Fitting a helical minibinder to an Arm DNA-binding domain

How do you cover a surface that mixes oily rings with polar backbone and charged side chains? Nonpolar groups benefit from burial, while polar ones need a partner to replace the water they lose. That was the problem facing a 74-residue minibinder on the strands and helix of an Arm DNA-binding domain-containing protein from Flavobacterium columnare.

Target sequence: MASINFRLKSKKSDWSTIYVRFKQGSQFDAEASTGLETPSERWSESKQEILSTKEVNYIAVNKKLNEFKIYLKNE

Starting binder: MNEEKKRLVRFAFRIAKHLAKLIIDAHKEIGISKSTVRRALASVFAFFRSARRQLGGGEEDEEEEEEFLRLFRL

Computed backbone of the complex, before any changes:
């Protein structure tokens, strides 16, 4: 019914803010900033995560994103 | 407004609340700047207002808006 996806604000920048997009068909489509940033080259749209897992900050970012997805899945 | 839209509005509010919490936690734990927090929270507020508008929300949701504003102070 409703779908939620993370996406980058801009793919043209070296760094971009991760947004969450909430869609309900064609009637509702809105996004909000997570405040989290990633190097654009490391973001995986298909995996919905930052691919560099050795850096502590990005591990923490991925963890927050996953916790958010889990919370919404249970709704 | 029908029950399906009411449910979606409540769901949007829960999304916004949880996202605001994520942003505040990111400030504390990851160290995103206070200006980033303010911009992100403003974006979350705009998201909720957009959801209310698109789904036919009414004036009776002012309590939820006030709750958002209180989160902004943290």

Nothing here was measured; every structure and outcome is a prediction. Each step mutated the running best, and its mutations were carried forward only if the design improved.

Step 1. Predicted affinity for E4I+I23L+F47Y+L55Q fell sharply, and the variant could not be placed reliably. Binder F47 had lain against target F22, F28 and A30 through A32, where an added hydroxyl may have been hard to bury. The other mutations, including I23L beside target T34, could also have been responsible.

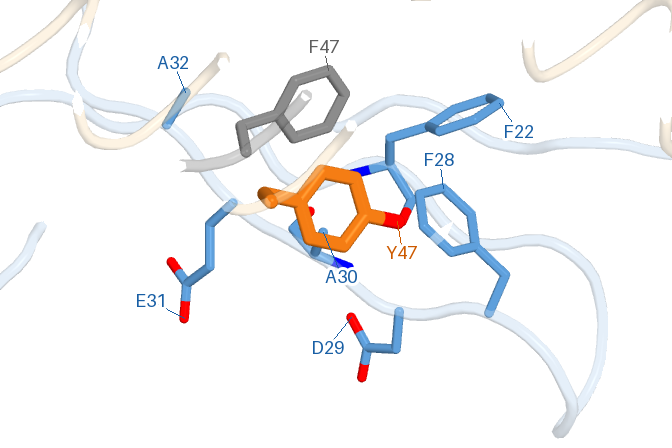
F47Y beside target F22, F28 and A32, with the old side chain gray, the new one orange and target residues blue. Throughout, dashed lines are the polar contacts of just the one model drawn; the text follows the consensus of the predictions, so the two can differ.

Step 2. With H18I+L22M in place, the binder roughly matched the running best in predicted binding. Isoleucine kept histidine's contacts with target F68 and Y71, while methionine retained target T34 and K64 but lost L36 and F68. The starting design stayed.

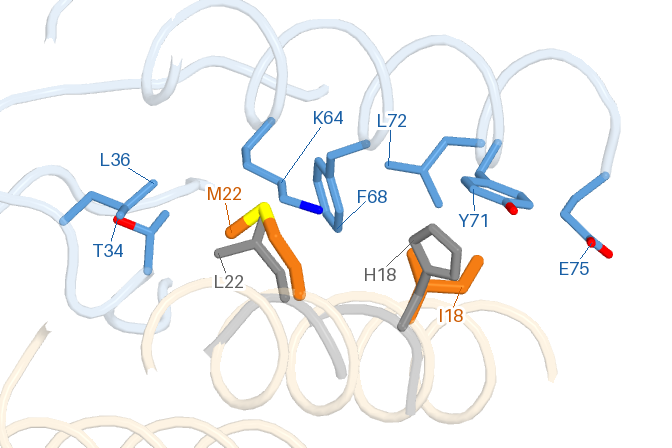
H18I+L22M near target T34, K64, F68 and Y71.

Step 3. F11Q+S50K was evaluated for binding, and the prediction was favorable, so both were kept. Glutamine gave up target I4, L72 and E75, retaining F22. Lysine lay along target F28 and A30, which serine had only grazed, and hydrogen-bonded to the D29 backbone. That longer reach plausibly helped, though neither mutation was tested alone.

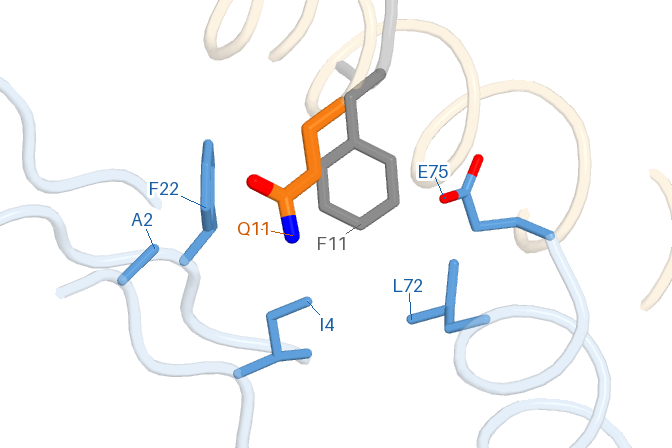
F11Q near target I4, F22, L72 and E75.

Step 4. Predicted affinity rose for K5E+I15V+K17F+Q54T, which became the running best. The smaller V15 still met target I4, F22 and L72, and T54 still met target F28. Binder positions 5 and 17 had no lasting contact before or after, so the contacts left this gain unexplained.

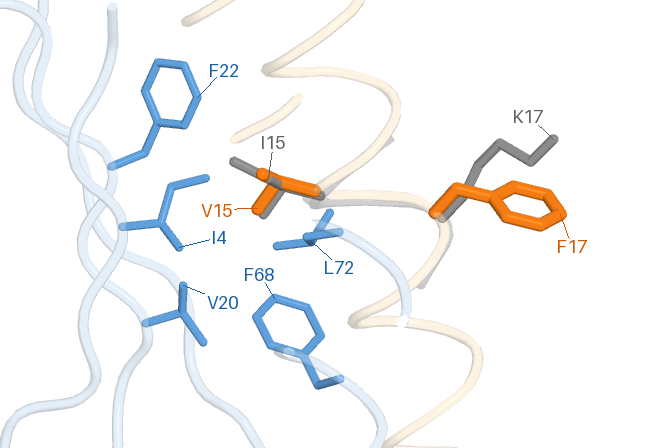
I15V+K17F, shown with target I4, F22 and L72.

Step 5. Carrying Q11F+H18T+I30L+K50S, the binder was predicted to be about level with the running best, which stayed. The restored ring reached target A2 and I4, but serine lost the hydrogen bond to target D29, and T18 and L30 each covered less. Gains and losses may have cancelled.

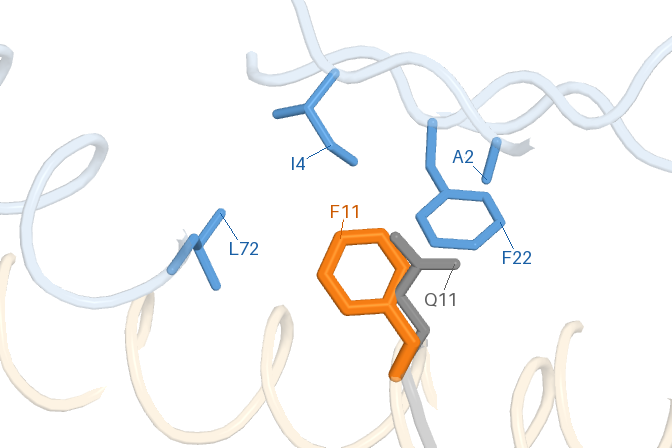
Q11F beside target A2, I4 and F22.

Step 6. For A12L+E29F+I32Y+A40Q, the computed verdict was strongly unfavorable, with no dependable bound structure. E29F removed the charge that had paired with target K64. The small binder alanines had faced target F22 and the S33 to G35 stretch, so enlarging them may have caused crowding.

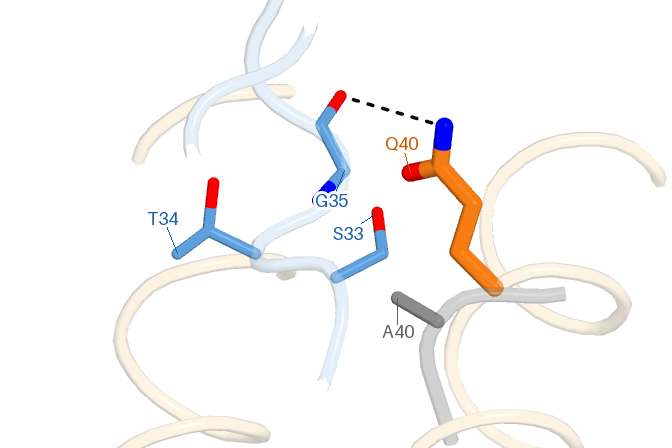
A40Q facing target S33, T34 and G35.

Step 7. Predicted affinity dropped steeply with Q11F+H18N+L22M+T54R. Arginine gained a backbone hydrogen bond to target Q27, and phenylalanine again reached target A2 and I4. However, binder N18, M22, V15 and L55 lost target L72, L36, I4 and F28, respectively. That scattered loss of nonpolar packing may have outweighed the additions.

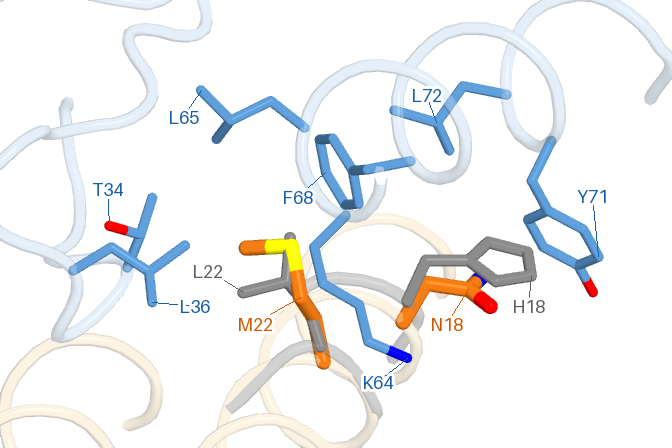
H18N+L22M near target L36, F68 and L72.

Step 8. With L8T+F45L+A51I+L55F, the binder outperformed the running best in predicted binding and replaced it. Threonine kept target Q24 and added F22, while binder position 45 stayed off the interface. The larger I51 and F55 both met target F28 and may have buried its ring more fully, though the credit belongs to the set.

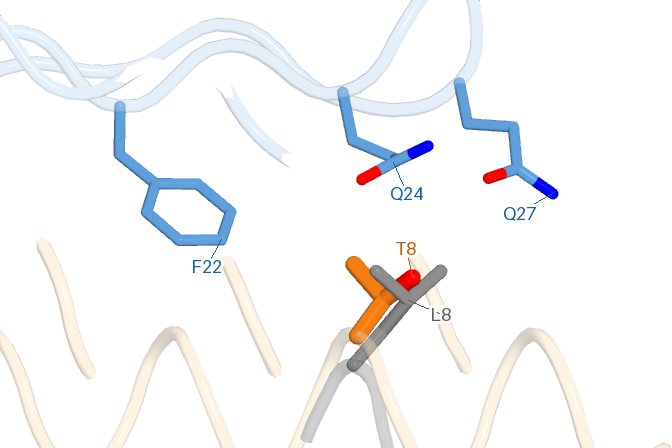
L8T beside target F22, Q24 and Q27.

Step 9. The predicted effect of H18A+E66R was neutral, and neither was kept. Alanine still touched target F68 and Y71 but lost L72 and E75, while binder R14 gained a backbone hydrogen bond to target Y71. Position 66, on the binder's third helix, made no lasting contact. The histidine ring appeared dispensable.

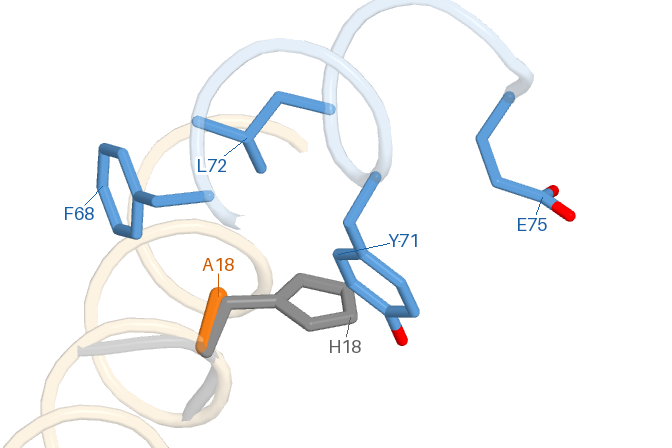
H18A facing target F68, Y71, L72 and E75.

Step 10. Modelled affinity for E4S+Q11R+A12V+S43V went far down. Arginine hydrogen-bonded to target Q24 and V12 reached target F28, but S43V removed the hydroxyl that had bonded to the target's S33 backbone. Leaving that backbone group without a partner was one plausible cost.

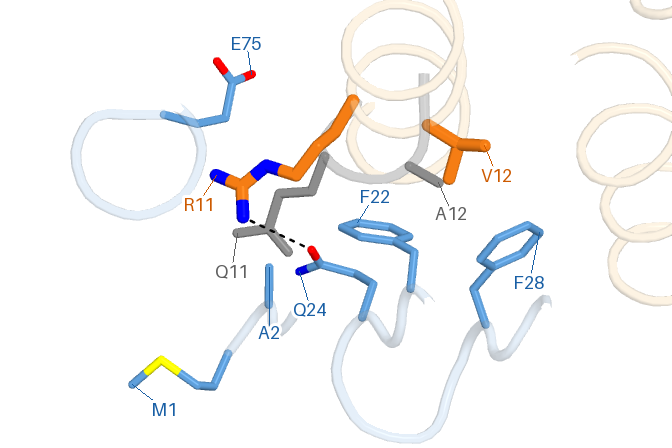
Q11R+A12V near target F22, Q24, F28 and E75.

Step 11. With E5Y+T8K+I23S+K50D, the binder was predicted to trail the running best badly, and its position became uncertain. Aspartate could not supply lysine's reach or its hydrogen bond to target D29, and might have repelled that acidic residue. I23S also removed nonpolar bulk beside target T34.

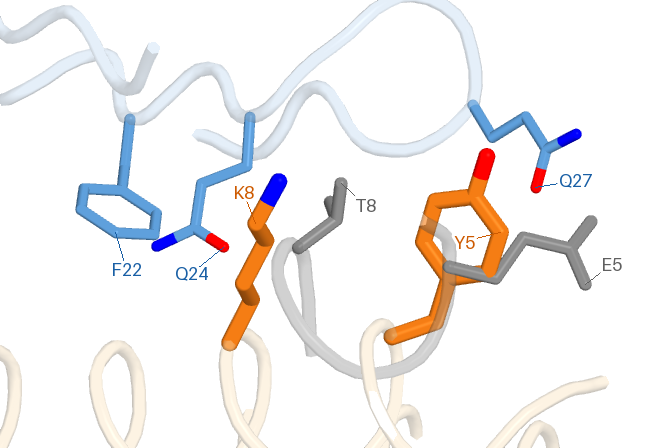
E5Y+T8K near target F22, Q24 and Q27.

Step 12. For V15I+H18T+I30L+I51A, the binding prediction was unfavorable. Binder I15 kept valine's partners, but T18 lost target L72 and E75, L30 only skimmed target A60 and V61, and A51 offered target F28 less surface. Looser packing was a reasonable explanation.

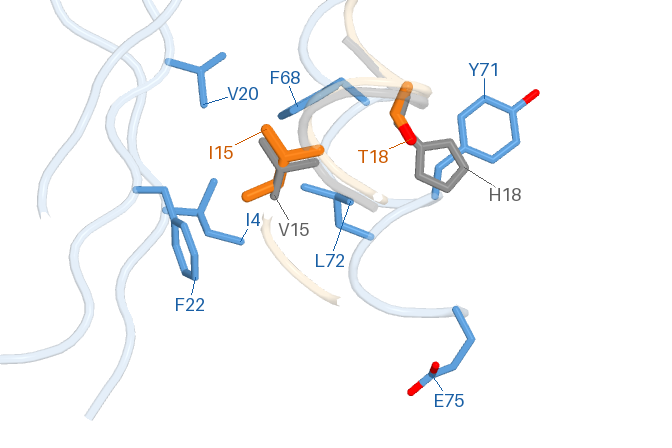
V15I+H18T among target I4, F22, F68 and L72.

Step 13. Expected affinity plunged for E4K+K21A+D25N+A40W, and no convincing complex emerged. Binder A40 had sat against target S33, probably leaving little room for tryptophan. The set also trimmed the lysine touching target Y71 and removed a negative charge beside target K64.

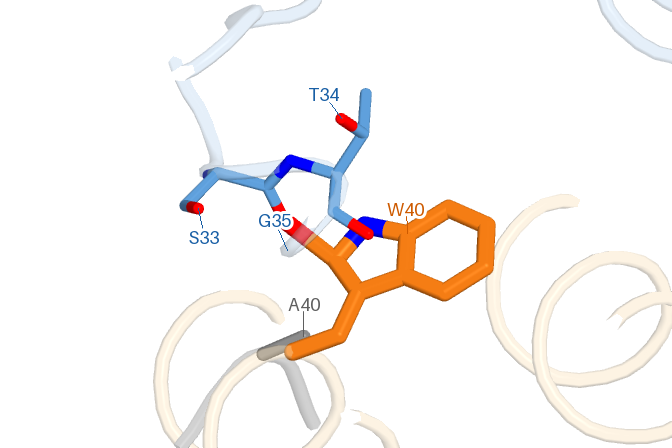
A40W facing target S33, T34 and G35.

Step 14. With E4N+E5H+A12Y+V15F, predicted binding fell far short of the running best. Tyrosine reached target A2 and F28 and hydrogen-bonded to Q24, yet binder positions 8, 11 and 12 all lost target F22, and F15 lost target I4. The bulky rings may have displaced this end of the first helix.

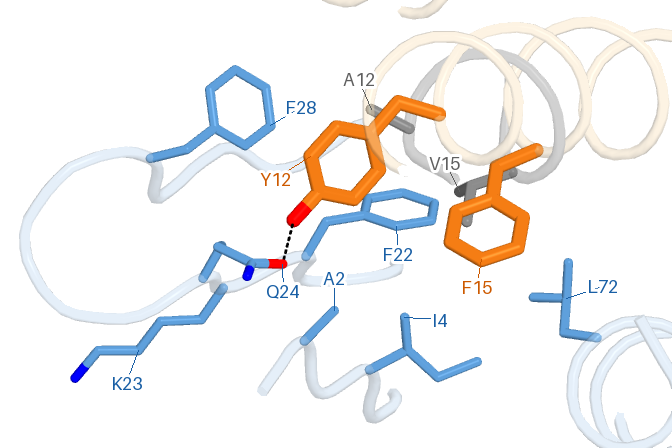
A12Y+V15F near target I4, F22, Q24 and F28.

Step 15. The computed call on H18V+L19Y+T54K+F55V was strongly unfavorable, and the binding arrangement was unresolved. Binder L19 had nestled against target V20 and A32 through T34, a space perhaps too tight for tyrosine. F55V also took a ring away from target F28.

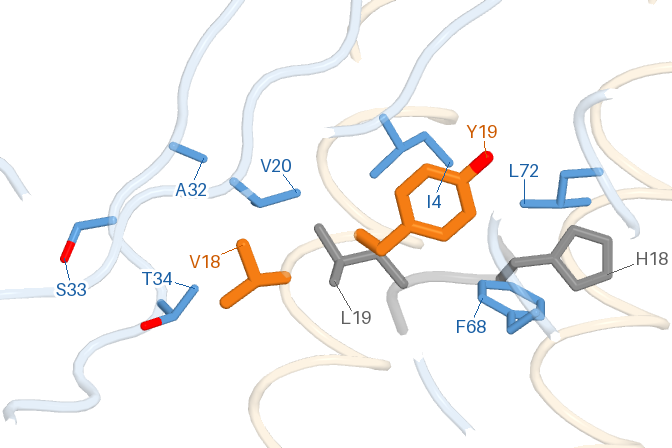
H18V+L19Y near target V20, A32, T34 and F68.

Step 16. Predicted affinity for R14L+I23L+E29R+F47L was much lower, with no trustworthy placement. The mutations removed the binder's salt-bridge partners for target E75 and K64, put a like charge near the latter, and replaced the ring spanning the target's strands. Any of these could have hurt.

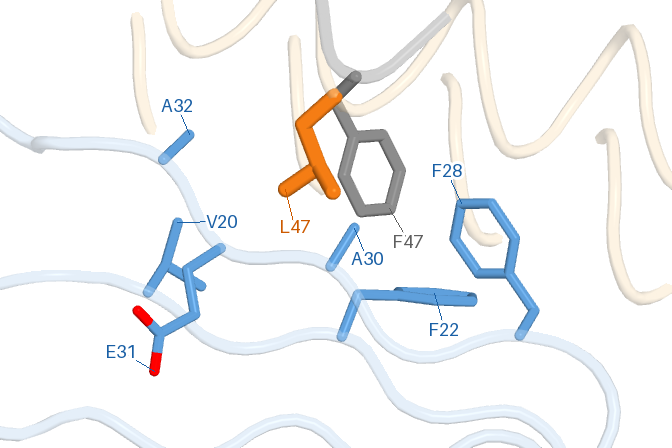
F47L beside target F22, F28, A30 and A32.

Step 17. With A26L+R52M, the binder underperformed the running best in predicted binding. Leucine reached target K64, but binder L19, K21 and L22 lost target S33, Y71 and L36, respectively. The extra bulk may have shifted the helix, although an indirect effect of R52M, off the interface, remained possible.

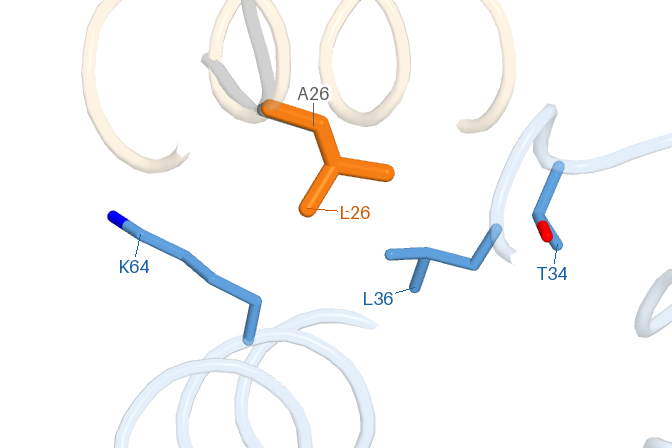
A26L near target T34, L36 and K64.

The overall best came from step 8 and was predicted to bind far better than the start. It combined F11Q+S50K, K5E+I15V+K17F+Q54T and L8T+F45L+A51I+L55F.

Final binder: MNEEEKRTVRQAFRVAFHLAKLIIDAHKEIGISKSTVRRALASVLAFFRKIRRTFGGGEEDEEEEEEFLRLFRL

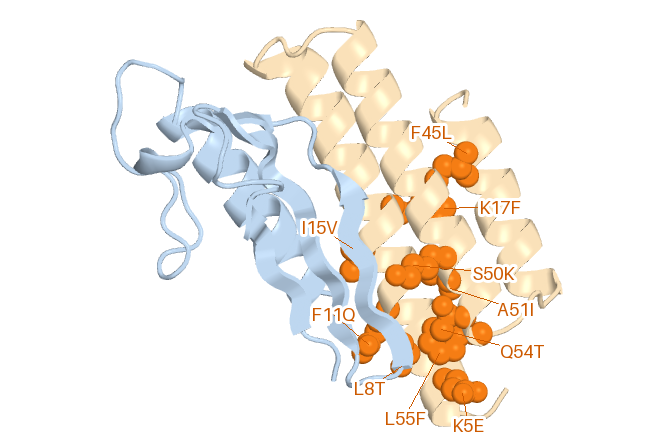
The final complex, with the target pale blue, the binder pale orange and side chains that differ from the start as orange spheres.

For this target, the predictions favored closely fitted nonpolar side chains supported by well-placed polar ones. On the binder's first helix, that meant compact T8, A12 and V15 around target F22, aliphatic L19, L22 and I23 around target T34, and I30 against target A60 and V61. Binder R14 and E29 supplied opposite charges for target E75 and K64, while position 18 seemed more forgiving.

On the second helix, they favored aromatic F47 across the strands, hydrophobic I51 and F55 against target F28, and hydrogen bonds from S43 and K50 to the target backbone at S33 and D29. They argued against removing those bonds or charge pairs, and against adding bulk at binder positions 12, 19, 26 and 40. Because mutations always came in groups, these preferences remain inferences.